The target was the DUF3606 domain-containing protein from Rhodopirellula sp. SM50: MGQSRPQDGSHNGDSRPRLATEKQVAAIRAIARRKSVDLDHLLQDRYGAADVSALTIRQASSLIGELKESRDAA

The starting binder was a nanobody: QVQLVESGGGLVQPGGSLRLSCAASGSTFGLYTMGWYRQAPGEQRESVASMSSRGITDYADSVKGRFTISRDNAKNTVALQMNSLKPEDTAVYYCHAENRFLRRGKDYWGQGTQVTVSS

Modelled complex:
């Protein structure tokens, strides 16, 4: 069984969206901790996700904005 | 400071319609479950309609098919369209907001708007 050749770039036709960057994941966790957000509950309820790292880049970007702008209990 | 302010209440005949609106300020409410409760004289406050942060609605059985909740997150408003009103819908209606994702979150309530359905 031969090895596949390495390829530059994404496979054309891959429809899977890119996952959240390490910076986005860290930001979400930091904001959620600072604001006492139950992040596991939010991820499960809104995204069906077990962890922040399972979010897409678009989802993570949107969530960062929502977390920053929501007034949470002190 | 978070505030919810209702409007649109009034006196209407049976079979009529009213549209309640709730203006929210002091925070964005994109993560909040928004809803409407009502309380008739001598009764406990009851949930009428709610909409989760991702748009899932829930209605009391007594209003299904007659009432419609909607929200506009850009304007920070939530509305209740009430059609085919009945005398038993007479109550003070309260806007409600809750962030169900906070470990120590608090509910926010408006001051209420009176709806009276009478001949």
């Amino acid at each position: 069984m031969g090895q596949s050749r390495p390829q530059d770039g994404s496979h054309n036709g891959d429809s899977r969206p890119r996952l959240a960057t390490e910076k986005q994941v860290a930001a979400i966790r930091a904001i959620a901790r600072r604001k006492s957000v139950d992040l596991d509950h939010l991820l499960q309820d809104r995204y069906g996700a077990a962890d922040v790292s399972a979010l897409t880049i678009r989802q993570a970007s949107s969530l960062i904005g929502e977390l920053k702008e929501s007034r949470d209990a002190a | 400071q978070v505030q919810l302010v209702e409007s649109g209440g009034g006196l209407v005949q049976p079979g009529g319609s009213l549209r309640l609106s709730c203006a929210a300020s002091g925070s964005t409410f994109g993560l909040y479950t928004m809803g409407w409760y009502r309380q008739a004289p001598g009764e406990q406050r009851e949930s009428v309609a709610s909409m989760s942060s991702r748009g899932i609605t829930d209605y009391a059985d007594s209003v299904k098919g007659r009432f419609t909740i909607s929200r506009d997150n850009a304007k920070n408003t939530v509305a209740l369209q009430m059609n085919s009103l009945k005398p038993e819908d007479t109550a003070v209606y309260y806007c409600h907001a809750e962030n169900r994702f906070l470990r120590r979150g608090k509910d926010y309530w408006g001051q209420g708007t009176q709806v009276t359905v009478s001949s």

The site comprised the target's helical residues K35, H41, L42, D45, R46, G65, E66 and L67, and its loop residues S36, V37, D38, E69 and S70. Numbering runs sequentially along each chain, not by an antibody scheme. Every structure and outcome here was computed, and none was measured.

Round 1 tried F101->I in the binder's CDR3. The starting design had no reliable pose, so F101 had no assignable contacts. Engineered into that design, the swap loosened predicted binding. The variant was also unplaced, leaving the cost of losing the aromatic ring unexplained.

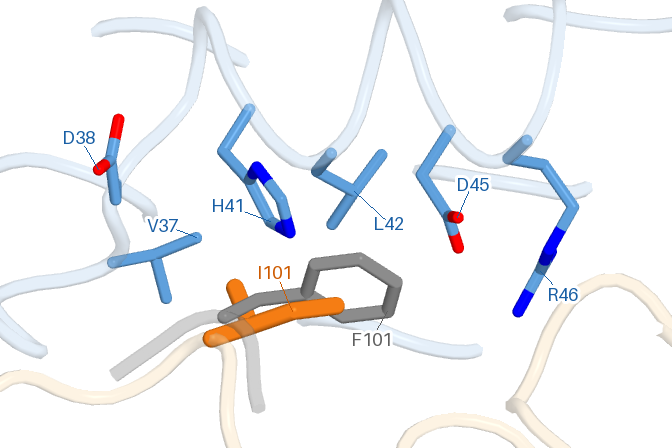
F101->I near target H41, L42 and D45, with the old side chain gray, the new one orange and target residues blue. Throughout, dashed lines are the polar contacts of just the one model drawn; the discussion ignores those that don't recur across predictions.

Round 2 replaced a small polar CDR2 residue of unknown contacts with a hydrophobic one, S53->L. In a word, the prediction was worse. No dependable pose emerged to show why.

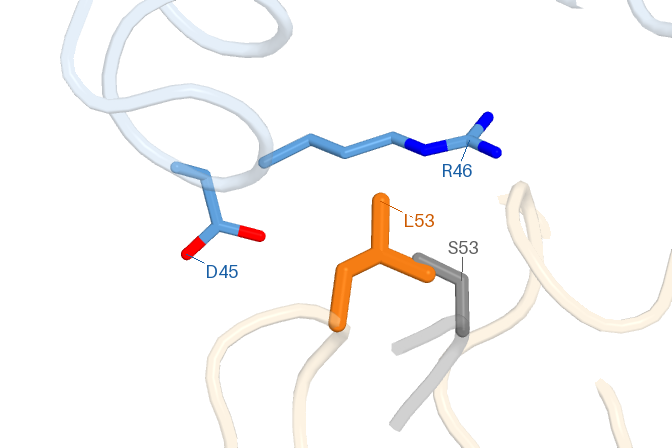
S53->L near target D45 and R46.

Round 3 paired R54->K in CDR2 with R104->I in CDR3, neither arginine having known partners. Under these swaps, the modelled interface became neither stronger nor weaker. It stayed unresolved, and the starting design was kept.

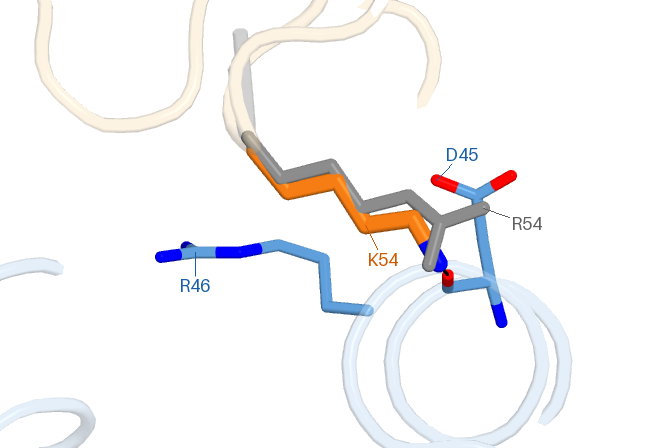
R54->K near target D45 and R46.

Round 4 tried R100->W in CDR3, again with no contacts to go on. It appeared detrimental to predicted binding. A bulky ring had replaced a flexible, charged chain, but no trustworthy pose showed which difference mattered.

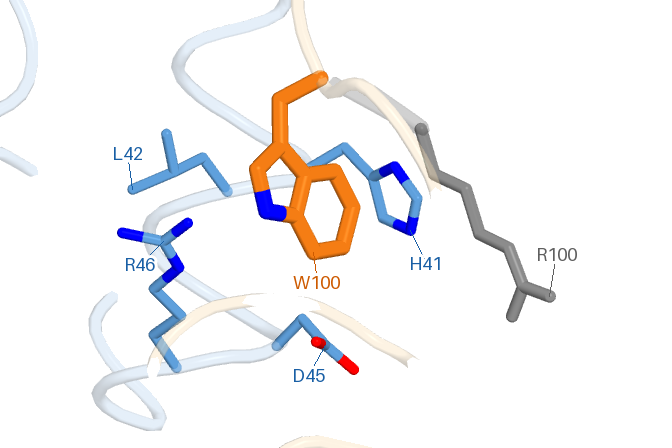
R100->W near target H41, L42, D45 and R46.

Round 5 made L102->R at another unplaced CDR3 residue. The swap tightened predicted binding and was carried forward. A credible pose now appeared, with R102 hydrogen-bonding to the target's K35 backbone and resting against V37. Arginine probably suited this spot because its long stem can lie on a hydrophobic neighbor while its tip donates a hydrogen bond.

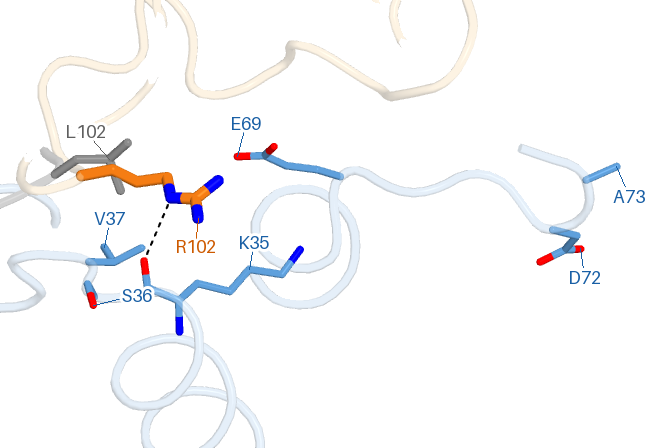
L102->R with target K35, S36 and V37.

Round 6 combined L31->D in CDR1 with N99->K in CDR3. L31 had nestled against target L42, E66 and L67, while N99 only grazed E69. The computed verdict was far worse than the best design so far. The pose became uncertain. A carboxylate between two leucines and a glutamate was a plausible cause, though the swaps were not separated.

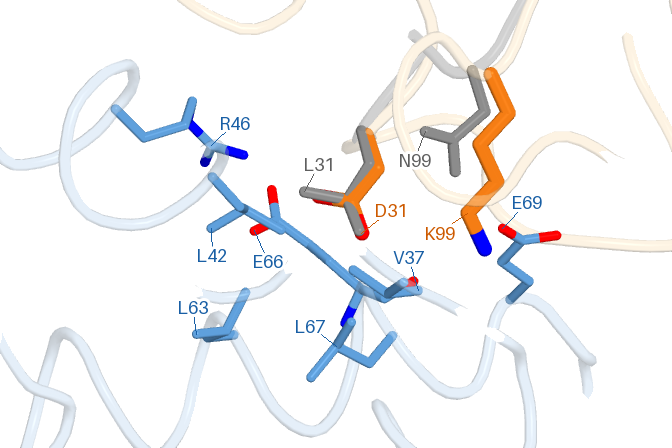
L31->D and N99->K laid onto the earlier pose, with target L42, E66, L67 and E69.

Round 7 tried F101->Y. The phenylalanine had lain against target H41, L42, D45 and R46, with a backbone-to-backbone hydrogen bond to D38. Under this swap, the predicted interface became much stronger, and the tyrosine was kept. Y101 retained those contacts and added a hydrogen bond to D45, while binder R54 gained a salt bridge to the same aspartate. The hydroxyl probably supplied a polar partner without disturbing the ring's fit.

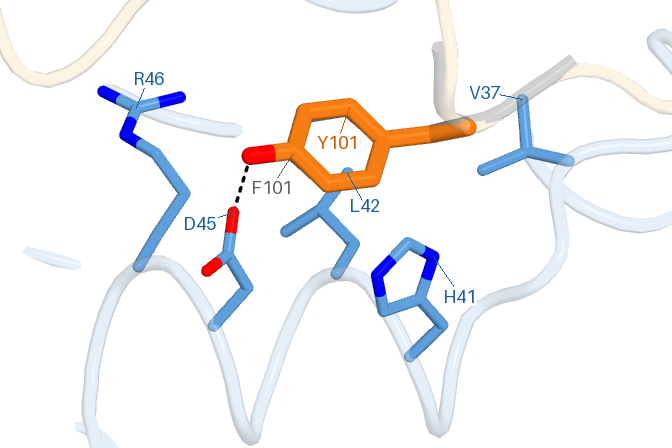
F101->Y with target H41, L42, D45 and R46.

Round 8 joined G30->S in CDR1 with K106->P in CDR3. G30 had brushed target R46 and E66, and K106 had no lasting contact. The pair appeared beneficial to predicted binding, and both were carried forward. S30 sat against E66 and hydrogen-bonded to it, while P106 made no steady contact. The new bond may have helped, but so might a stiffer loop from proline, so neither swap could take sole credit.

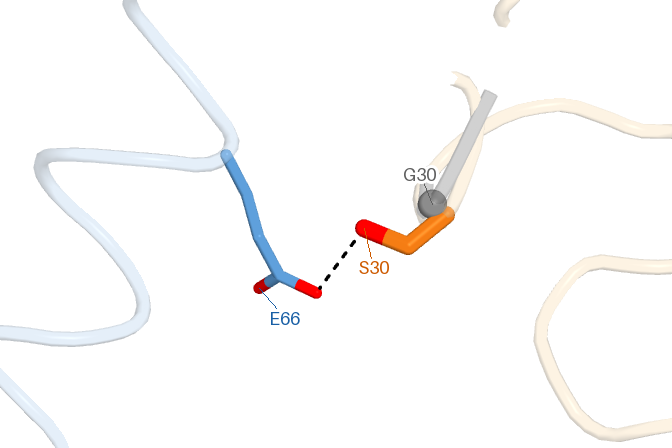
G30->S with target E66.

Round 9 tested R100->L, where the arginine had only skimmed target H41. Built into the best design so far, it sharply loosened predicted binding. The model no longer placed the binder reliably, which so light a contact did not explain. Since tryptophan also fared poorly here, R100 may have contributed through its charge or the loop's shape.

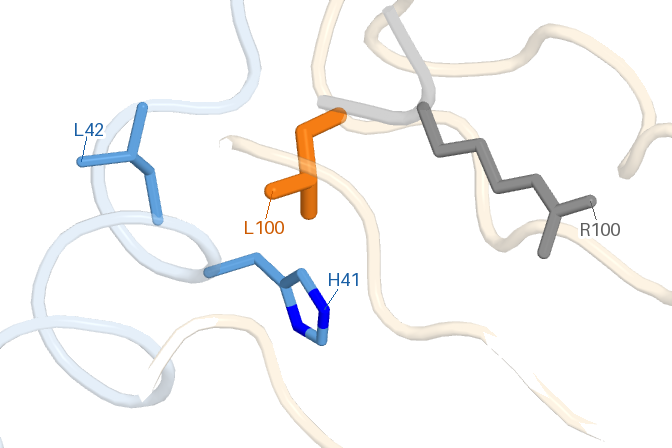
R100->L with target H41 and L42.

Round 10 combined S30->G and Y32->N in CDR1. S30 had touched and hydrogen-bonded to target E66, and Y32 had done likewise with E69. The prediction, in short, was far worse. No convincing pose remained. Both glutamates probably lost partners, although the damage could not be apportioned between the swaps.

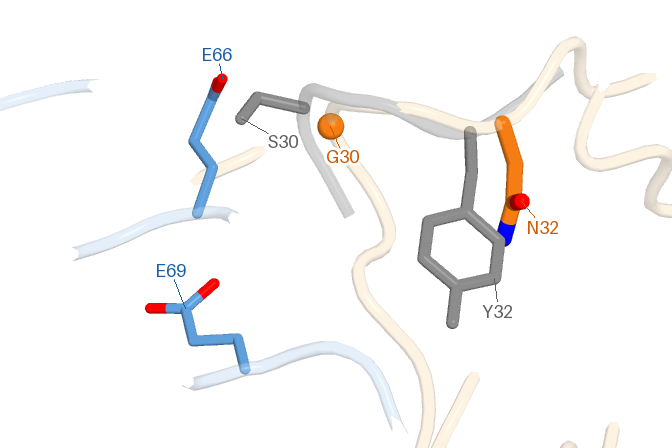
S30->G and Y32->N with target E66 and E69.

Round 11 tried the reversal R102->L, at the residue that touched target K35 and V37 and bonded to the K35 backbone. The modelled interface became weaker. Leucine met V37 and D72 but could not make that bond. CDR1 also shifted: binder S27 and Y32 found target R71 and D72, but L31 lost L42 and L67, and Y32 lost its bond to E69. R102 thus seemed to hold the wider pose in register.

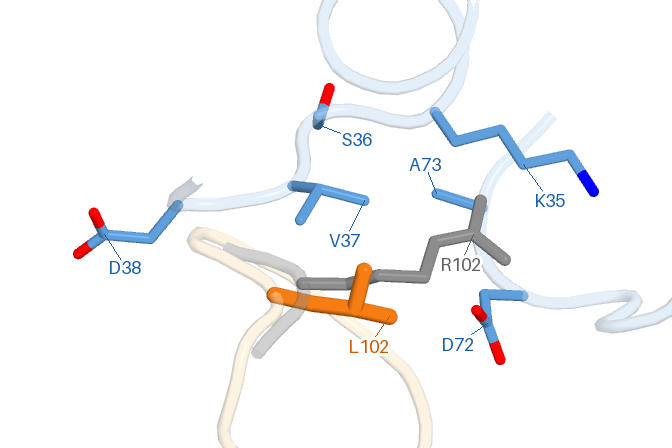
R102->L with target K35, V37 and D72.

Round 12 made S30->M, replacing the serine bonded to target E66. It appeared detrimental to predicted binding. M30 still leaned on E66, and its backbone bonded to target R46, but the hydrogen bond to E66 was gone. A small donor apparently suited this glutamate better than a long nonpolar chain.

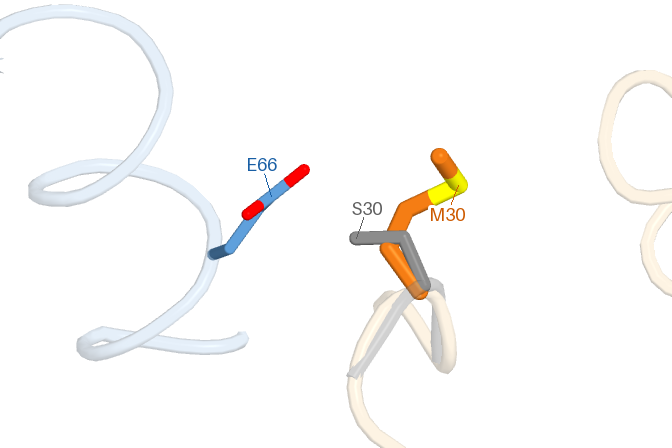
S30->M with target E66.

Round 13 tested L31->G, removing the side chain that lay against target L42, E66 and L67. The swap greatly loosened predicted binding, and the pose became doubtful. This isolated the importance of position 31. Glycine probably left the two target leucines uncovered, and may also have made CDR1 floppier.

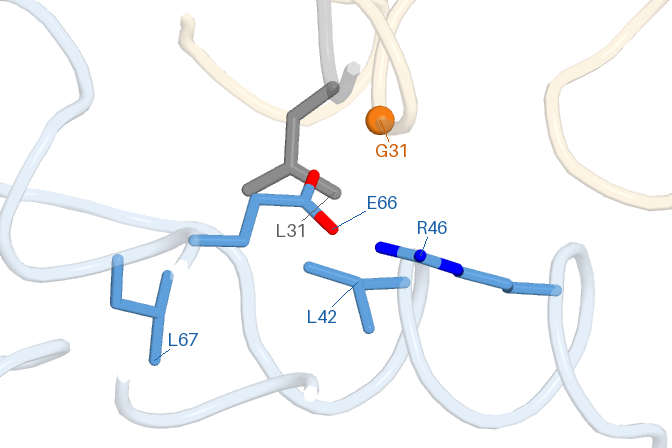
L31->G with target L42, E66 and L67.

Round 14 paired L31->T with N99->G, altering the same leucine contact and the asparagine's faint touch on target E69. Summed up, the prediction was far worse. No firm pose was found. Threonine was perhaps too short and polar to cover L42 and L67, consistent with the other replacements at 31, but glycine at 99 could have contributed.

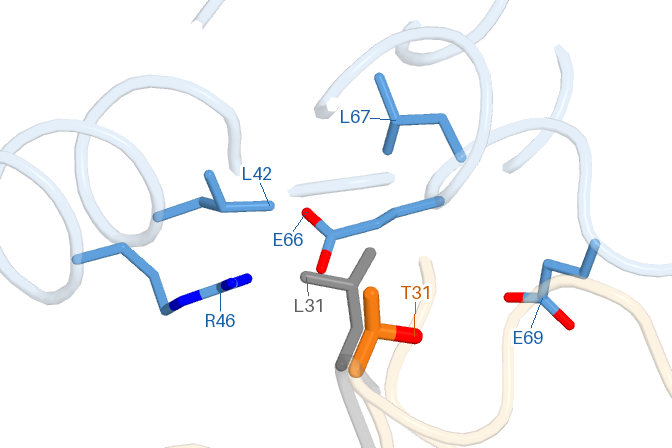
L31->T laid onto the earlier pose, with target L42, E66 and L67.

Round 15 tried R102->Y, again at the arginine spanning target K35 and V37. Under this swap, the computed interface became weaker. Tyrosine touched both residues and hydrogen-bonded to E69, while binder R103 picked up contact with D38. The K35 backbone bond was lost, however, suggesting that packing and a different hydrogen bond could not replace it.

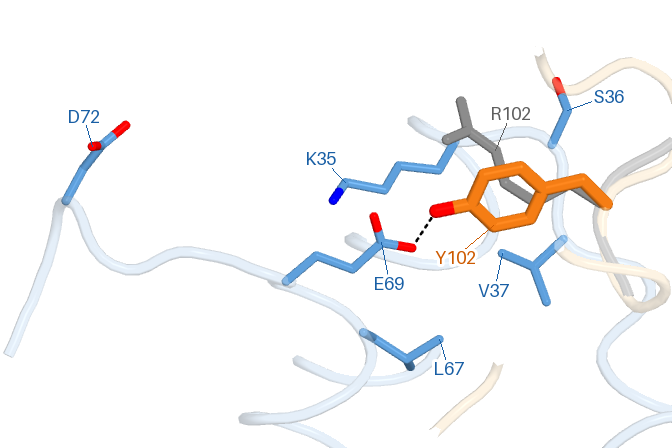
R102->Y with target K35, V37 and E69.

Round 16 reversed the charge at that same K35 and V37 contact with R102->D. This appeared strongly detrimental to predicted binding. D102 scarcely reached target K35 and S36. Binder S27, T28 and R103 made new contacts, but L31 left L42 and L67, and Y32 lost its E69 bond. Aspartate is short, cannot donate to a backbone carbonyl, and may have been repelled by the target's nearby acidic residues.

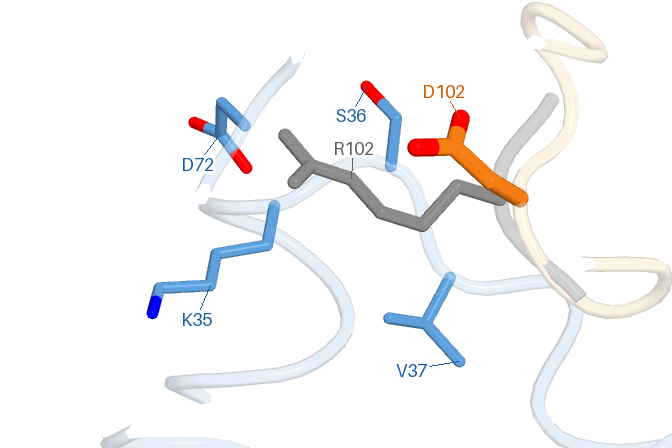
R102->D with target K35, S36, V37 and D72.

Round 17 made Y101->F. The tyrosine had bonded to target D45 and the D38 backbone while lying against H41, L42, D45 and R46. The swap markedly loosened predicted binding. Phenylalanine kept the backbone bond and most of the packing, but lost the D45 bond and the R46 contact. Mirroring round 7, this pointed to the hydroxyl as the deciding feature.

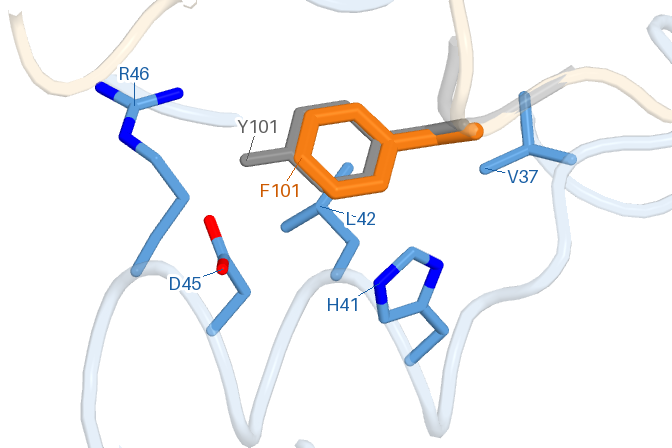
Y101->F with target H41, L42, D45 and R46.

Round 18 combined S30->K and Y101->L, replacing the serine bonded to target E66 and the tyrosine bonded to D45. In brief, the prediction was far worse. The binder could not be placed with confidence. Leucine lacked both ring and hydroxyl, which might have sufficed to explain the loss, so lysine's own effect remained unknown.

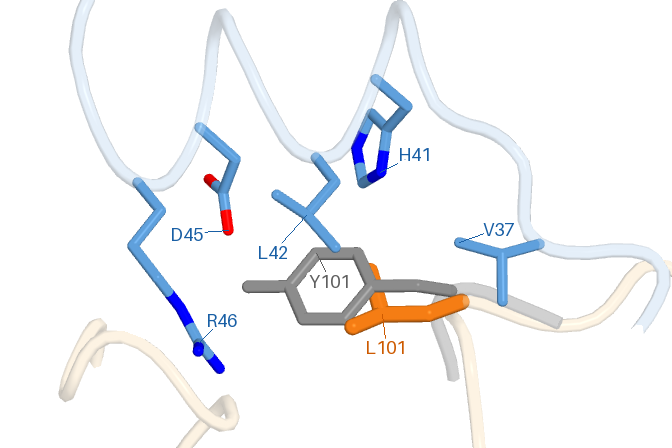
Y101->L with target H41, L42, D45 and R46.

The overall best was the round 8 design, carrying G30->S, F101->Y, L102->R and K106->P. It was predicted to bind far better than the start, with a moderately confident interface.

Its sequence was: QVQLVESGGGLVQPGGSLRLSCAASGSTFSLYTMGWYRQAPGEQRESVASMSSRGITDYADSVKGRFTISRDNAKNTVALQMNSLKPEDTAVYYCHAENRYRRRGPDYWGQGTQVTVSS

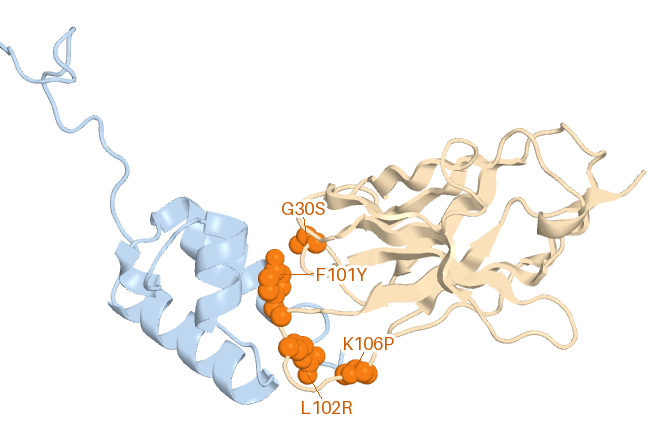
The final complex, with the target pale blue, the binder pale orange and side chains differing from the start as orange spheres.

For this target, the predictions favored a binder anchored by CDR3 and CDR1. In CDR3, they favored tyrosine at 101, its ring against target H41 and L42 and its hydroxyl bonded to D45, and arginine at 102, reaching past V37 to the K35 backbone. The backbones of binder Y101 and R103 paired with target D38 and S36, while R54 in CDR2 added a salt bridge to D45. In CDR1, they favored hydrophobic leucine at 31 against target L42 and L67, flanked by hydrogen-bond donors: a small serine at 30 for E66 and, less directly tested, tyrosine at 32 for E69.

The predictions argued against losing the hydroxyl at 101, shrinking L31, putting methionine at 30, or replacing R102, especially with an acid. They also disfavored hydrophobic replacements for R100, even though that arginine hardly met the target.